Editing a nanobody against dihydroneopterin aldolase

The target was 7,8-dihydroneopterin aldolase from Gammaproteobacteria: MLDIVSVKGLKVSTTIGILDWEKEILQPLVIDLDMYHSCQEAAVTGNIYDALDYAAVSESVRTLLQGSAWGLIETVAEDVAKHIMERFNVRGMTICVKKPTAVAEAEYVSVTITRGVVSA

The starting nanobody, numbered sequentially along its chain, was: QVQLQESGGGLVQAGDSLRLSCAASGRTFSIKNMGWFRQAPGKEREFVAGIFWRWGFTHYADFVKGRFTISRDNVKNTVYLQMNSLKPEDTAVYYCAAARRNSPNYREEDFDYWGQGTQVTVSS

Here is the predicted structure of the unmutated complex.
């Protein structure tokens, strides 16, 4: 059973949406990450190199999202999950990408995906 | 209904600062965005700064970048516009506005509630 390292409420402004006017502005995304990882080695050794560097993960996600214009939040979710799993050797994770501006009357619309090795 | 009341306008010299306030009352739970617009004589009303109520994201028109700061007080249902390094071209009536819906591009027609405006005059 893997432990979970979470980053909740990660705020990123980027170009997101398929409509012409959306391509001209920045809109907010709010991202929740649950990364399945063993925390025991770092807890026992006290060695920071045995721990998942959630600050580095967060910065990497922000850089990824701000380096492109995005259409669908489904694509953001897939690409961010792939990026994290490959770059940080995360075996499995869940990501929720929230777009507060997608439906004017709603607080947000979101996509949640799970990829890789997770426990049932 | 939501009522908006601006305050803090006045006459200042170029380089001075002013802080505008906008107090919201009534059915304030319905507000998703708040913002400031301004209108100079003979010109169309234009967006200045906006804030998403729940999430706190802020947006600024290009012309005020770095000089103005929007903020809010959730307890008082009040938004503020701190205006620094004022220039004569900032002279306008400043309007507080609120939207019941998210308004990502801050179009004037997306805002449901408007204050009466407060005059800001910047002399050289």
């Amino acid at each position: 059973m893997l432990d979970i390292v979470s980053v909740k409420g990660l705020k990123v402004s980027t170009t997101i949406g398929i409509l012409d006017w959306e391509k001209e502005i920045l809109q907010p995304l709010v991202i929740d990450l649950d990364m399945y990882h063993s925390c025991q080695e770092a807890a026992v050794t006290g060695n920071i190199y045995d721990a998942l560097d959630y600050a580095a993960v967060s910065e990497s996600v922000r850089t990824l999202l701000q380096g492109s214009a995005w259409g669908l939040i489904e694509t953001v979710a897939e690409d961010v999950a792939k990026h994290i799993m490959e770059r940080f050797n995360v075996r499995g994770m869940t990501i929720c990408v929230k777009k507060p501006t997608a439906v004017a009357e709603a607080e947000y619309v979101s996509v949640t995906i799970t990829r890789g090795v997770v426990s049932a | 209904q939501v009522q908006l009341q601006e305050s803090g306008g006045g006459l200042v010299q170029a380089g001075d600062s002013l802080r505008l306030s906008c107090a919201a009352s009534g059915r304030t739970f319905s507000i998703k965005n708040m913002g400031w617009f301004r209108q100079a004589p003979g010109k169309e009303r234009e967006f200045v700064a906006g804030i998403f109520w729940r999430w706190g994201f802020t947006h600024y028109a290009d012309f005020v970048k770095g000089r103005f700061t929007i903020s809010r007080d959730n307890v008082k249902n009040t938004v503020y516009l701190q205006m620094n390094s004022l220039k004569p071209e900032d002279t306008a009536v400043y309007y507080c506005a609120a939207a019941r819906r998210n308004s990502p591009n801050y179009r004037e027609e997306d805002f449901d509630y408007w204050g009466q405006g407060t005059q800001v005059t910047v002399s050289s």

Every structure and binding outcome here was computed, and none was measured.

For the first trial's R54H+R101K variant, predicted binding stayed about the same. In the binder's CDR2, R54 had formed a salt bridge with target E107, whereas H54 made no lasting contact. In CDR3, K101 kept arginine's packing against target A104 and E105 and added a salt bridge to E105. Binder K32 and N102 also picked up contacts with target E107, perhaps offsetting the loss. The starting design remained the running best.

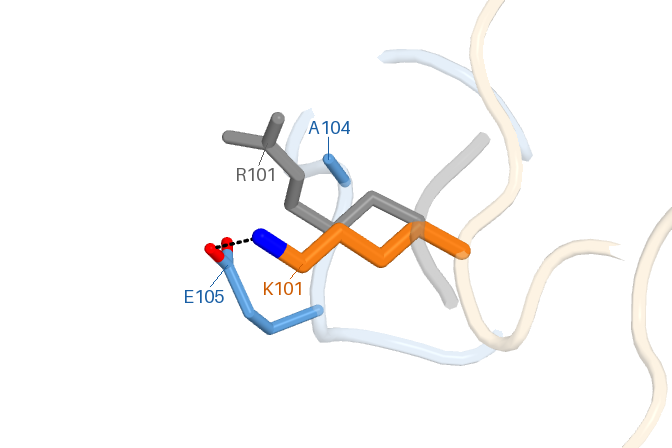
R101K near target A104 and E105, with the old side chain gray, the new one orange and target residues blue. These views use one predicted model apiece and draw its polar contacts as dashes; some don't hold up in repeat predictions, and the text doesn't count them.

In trial 2, F52L+F57W+P104H was expected to lower affinity, and was dropped. In CDR2, binder F52 had rested on target P28 and T101, and F57 on target K11, P28 and V30. Binder P104, in CDR3, had met target W21, Q27 and T101. The variant could not be placed reliably, so a poorer fit of the resized side chains was only a guess.

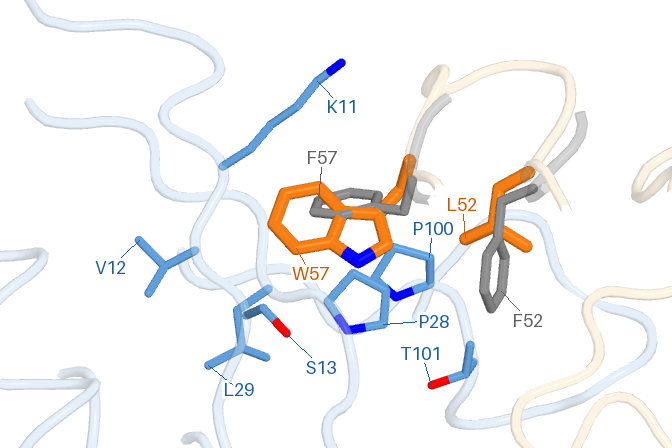
F57W and F52L near target K11, P28 and T101.

Trial 3's P104A+N105L form was predicted to grip the target more tightly, and became the running best. Binder A104 kept proline's contacts with target W21, Q27 and T101, and L105, like the asparagine before it, lay against target W21. Leucine plausibly made a better nonpolar partner for that ring, though neither edit was tested alone. Binder N102 also traded its packing on target T101 for a hydrogen bond to the backbone of target E107.

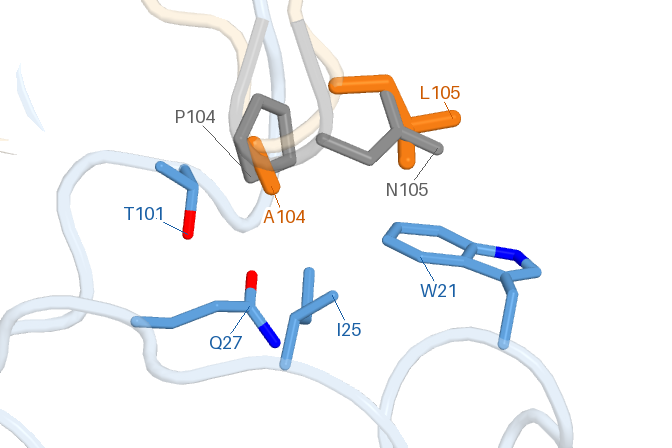
P104A and N105L near target W21, I25, Q27 and T101.

Trial 4 brought W55Y+F57D+N102I, and the computed consequence for complex formation was a large loss. Binder W55, in CDR2, had covered target V30, P100 and Y108 and made a backbone hydrogen bond to target K11. Binder N102 had hydrogen-bonded to the target's backbone, which an isoleucine side chain cannot do, and aspartate put a charge where F57 had met largely nonpolar surface. No dependable pose emerged to separate these possible causes, and the edits were discarded.

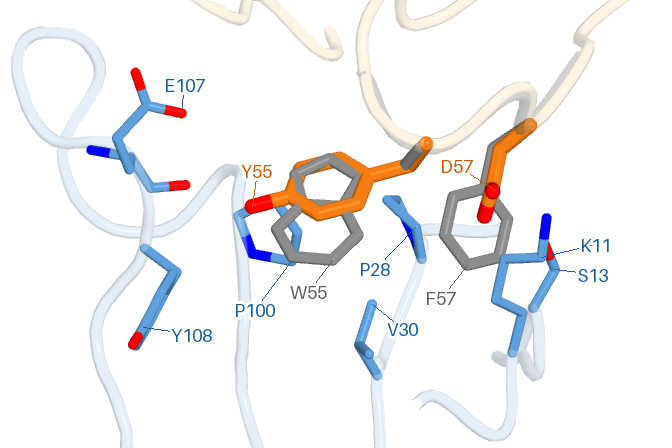
W55Y and F57D, laid onto the earlier pose, near target K11, P28, V30 and Y108.

Against the target, trial 5's M34A+Y106F+D110N variant was predicted to outperform the running best, and replaced it. Position 34 in CDR1 and positions 106 and 110 in CDR3 made no steady contact before or after. Binder L105, however, now also reached target I25. The edits may have changed how the loops settled, but the contacts did not show how.

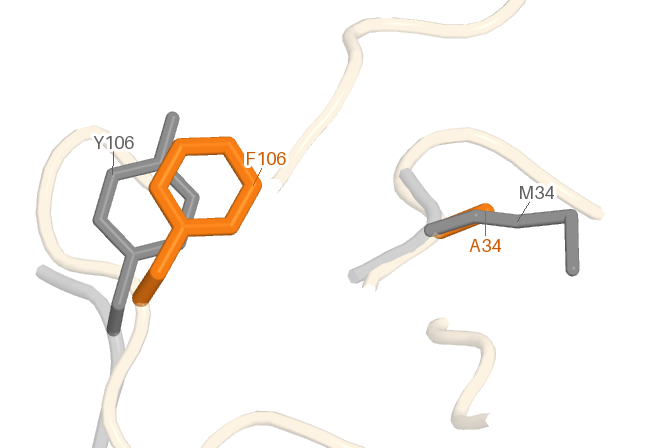
M34A and Y106F, with no target residue close enough to draw.

By the model's reckoning, trial 6's F52D+R101N variant was a far weaker binder than the running best, which stayed. Aspartate replaced the ring lying on target P28 and T101, and asparagine removed the positive charge that by then paired with target E105. Either could have been costly, and the new arrangement was too uncertain to read.

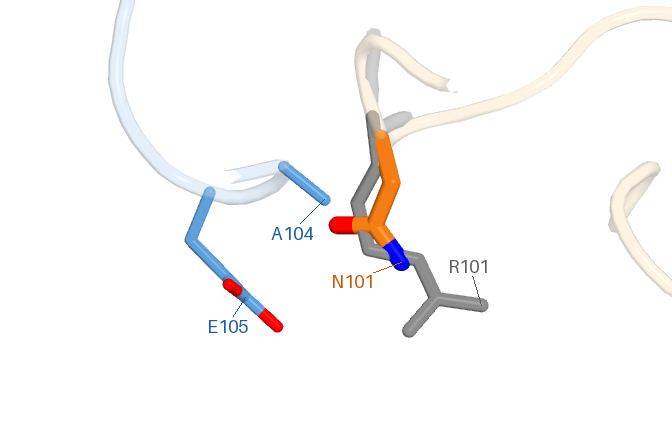
R101N, laid onto the earlier pose, near target A104 and E105.

For trial 7's R101K+S103P variant, predicted binding was essentially unchanged, and the edits were not kept. Binder K101 still touched target A104 but lost arginine's contact with target E105, while P103 in CDR3 only grazed target T101, as serine had. Binder N102 lost its hydrogen bond to target P100, and binder A104 slipped off target Q27. These contacts, including the E105 salt bridge, therefore seemed individually dispensable.

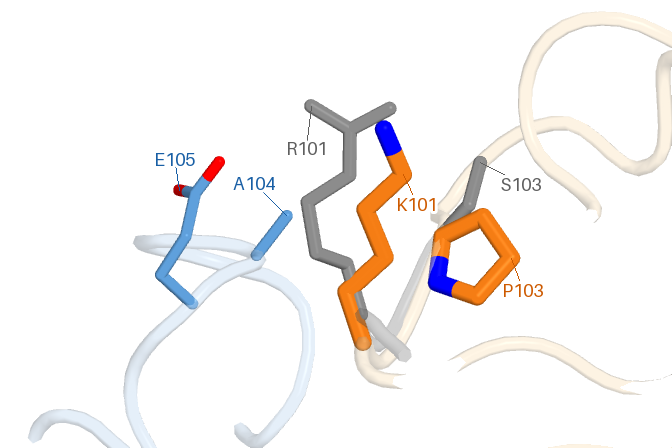
R101K and S103P near target A104 and E105.

In trial 8, R54Y+N102S was expected to lower affinity sharply, and was set aside with its binding mode unresolved. Tyrosine could not replace binder R54's salt bridge to target E107, though trial 1 had lost that bridge without apparent cost. Suspicion thus leaned toward serine, perhaps too short to reproduce binder N102's hydrogen bonds to the backbone of target P100, A106 and E107.

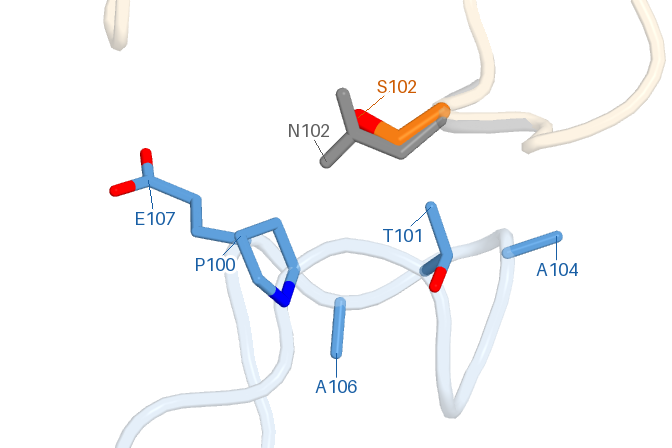
N102S near target P100, A104, A106 and E107.

Trial 9's K32E+F57Q+N102L form was predicted to grip far less tightly, and was not adopted. Binder K32, in CDR1, had formed a salt bridge with target E107, which glutamate would tend to repel. Glutamine removed the ring spanning target K11, V12, P28 and V30, and leucine lacked N102's hydrogen-bonding amide. With no trustworthy structure, all three remained suspects.

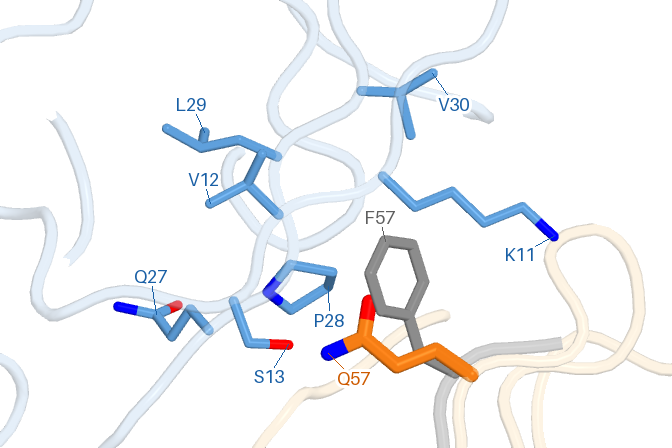
F57Q, laid onto the earlier pose, near target K11, V12, P28 and V30.

Trial 10 introduced F52M+W55L, and the modelled effect on complex formation was a heavy loss, leaving the running best in place. Both replacements were hydrophobic, yet the variant found no convincing position on the target. The surface around target P28, V30, P100 and Y108 may have needed broad, flat rings at one or both binder positions.

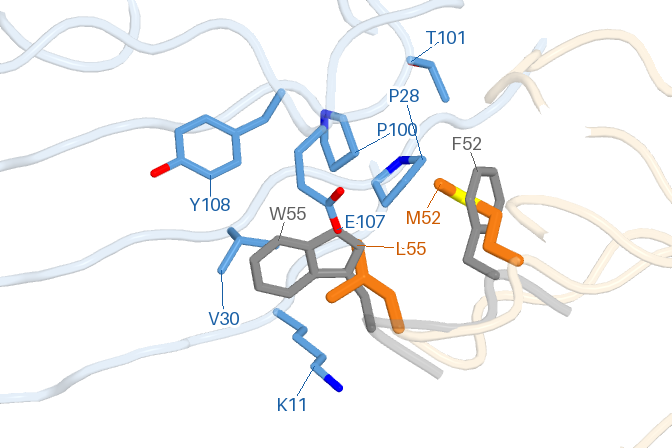
W55L and F52M near target P28, V30, P100 and Y108.

Against the target, trial 11's F52E+F57Q variant was computed to perform far worse than the running best, and was rejected. Both phenylalanines had leaned on target P28, and proline packs well against aromatic rings. Flexible polar side chains probably served that patch poorly, although their contacts could not be established.

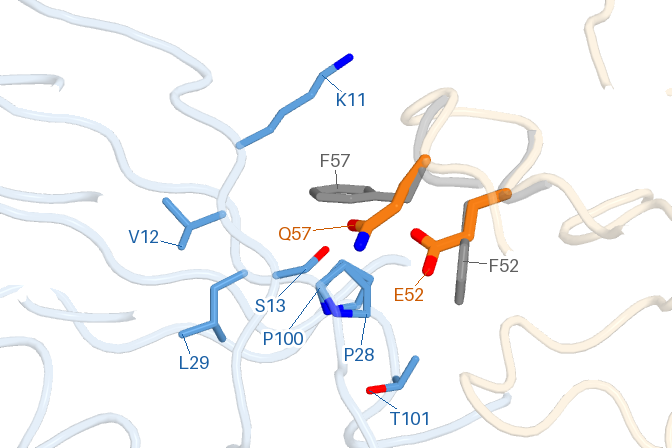
F57Q and F52E, laid onto the earlier pose, near target K11, P28 and T101.

The model judged trial 12's S103I+A104V variant a weaker binder than the running best, so it went no further. Binder I103 still only brushed target T101, and V104 kept alanine's partners. But binder L105 lost target W21, and binder R101 no longer packed against target E105. The larger, branched side chains may have nudged CDR3 out of position.

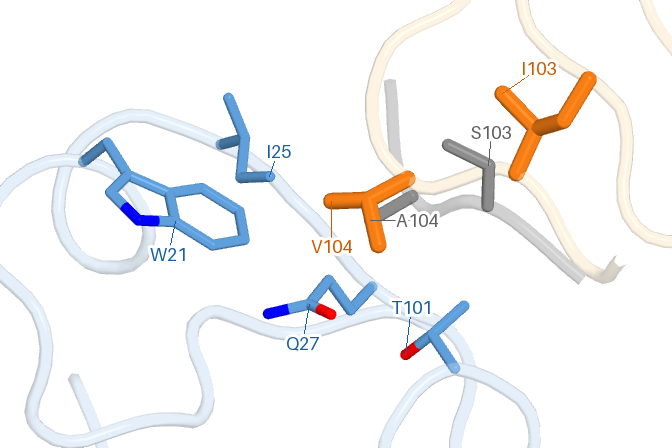
A104V and S103I near target W21, I25, Q27 and T101.

For trial 13's R100P+S103A variant, predicted binding improved, making it the running best. Binder position 100, in CDR3, had no stable contact as either arginine or proline. Binder A103 skimmed target A104 as well as T101. So small a change in contacts hardly explained the gain; proline may have stiffened the loop in a useful shape.

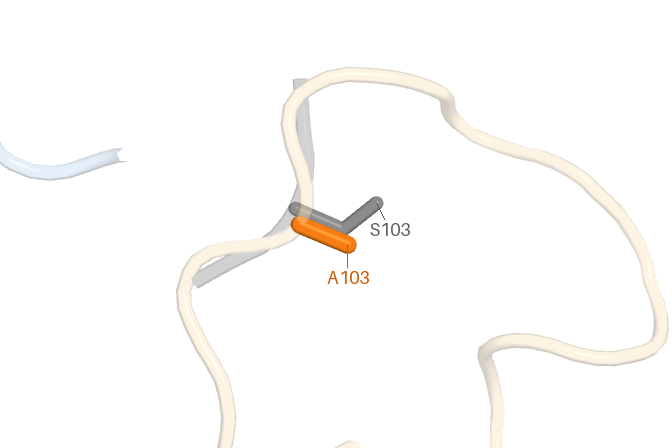
S103A, with no target residue close enough to draw.

In trial 14, K32H+R101F+A103H was expected to reduce affinity greatly, and was not retained. Binder H32 scarcely reached target E107, losing lysine's salt bridge. Binder F101 still lay against target A104 and E105 but offered the glutamate no countercharge, and H103 remained peripheral. Binder N102 lost its hydrogen bond to target A106, while binder F57 gained target V12. Removing two positive charges beside an acidic stretch was a plausible cause.

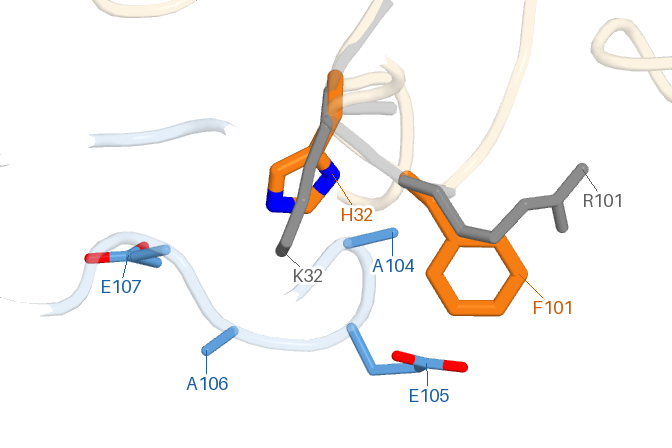
R101F and K32H near target A104, E105 and E107.

Trial 15's F57I+P100L form was predicted to hold the target much less tightly, and was dropped. Isoleucine replaced the flat ring over target K11, P28 and V30, while leucine removed whatever restraint the binder's proline had given CDR3. The complex was too poorly defined to tell which mattered.

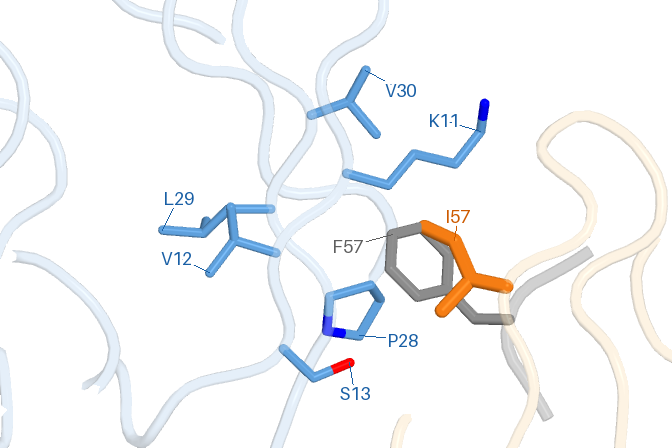
F57I near target K11, P28 and V30.

Trial 16 made K32R+A104R+L105M, and the predicted consequence for complex formation was a large loss, so the running best stood. Binder R32 preserved the charge that had faced target E107, and M105 stayed hydrophobic where leucine had met target W21 and I25. The most drastic change put arginine in alanine's place beside target W21, Q27 and T101. Crowding there was plausible, but no reliable pose confirmed it.

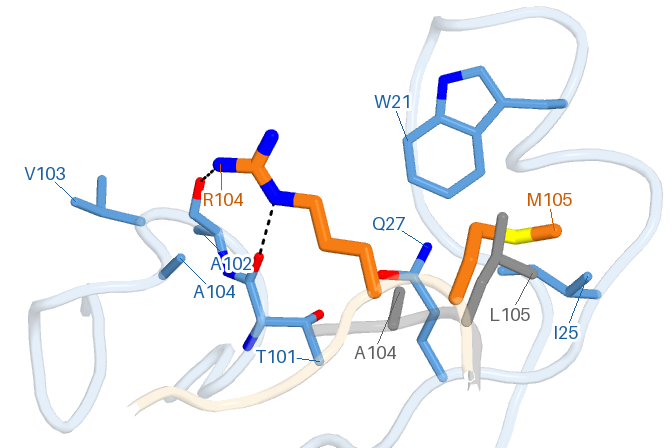
A104R and L105M near target W21, I25, Q27 and T101.

The overall best came from trial 13 and carried M34A+R100P+S103A+P104A+N105L+Y106F+D110N. It was predicted to bind far better than the start, with moderate confidence in its interface.

Its sequence was: QVQLQESGGGLVQAGDSLRLSCAASGRTFSIKNAGWFRQAPGKEREFVAGIFWRWGFTHYADFVKGRFTISRDNVKNTVYLQMNSLKPEDTAVYYCAAAPRNAALFREENFDYWGQGTQVTVSS

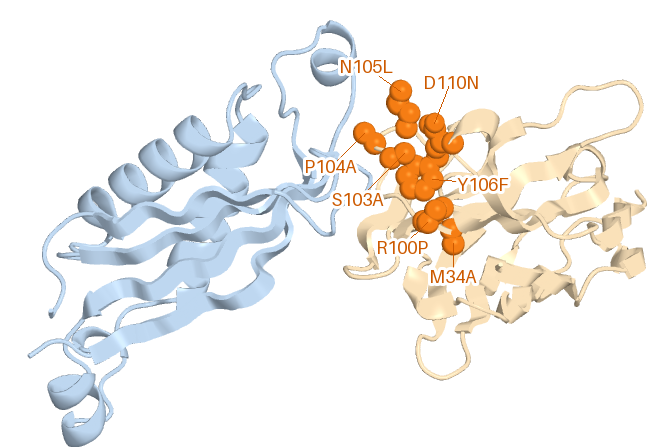
The whole final complex, target pale blue and binder pale orange, with side chains that differ from the start as orange spheres.

Since edits always came in groups, the lessons for single positions remained inferences. The predictions favored keeping the binder's aromatic F52, W55 and F57 over target P28, V30, P100 and Y108, and N102 for hydrogen bonds to the target's backbone from P100 to E107. They favored a compact binder residue at 103, alanine at 104 and leucine at 105 by target W21 and I25. Positive charge from binder K32, R54 and R101 suited target E105 and E107, though not every salt bridge was needed. Binder A34, P100, F106 and N110 accompanied gains without steady contact. The changes to avoid, by these predictions, were replacing the three aromatics or N102, adding bulk beyond proline at 103 or alanine at 104, and stripping positive charge from binder positions 32 and 101.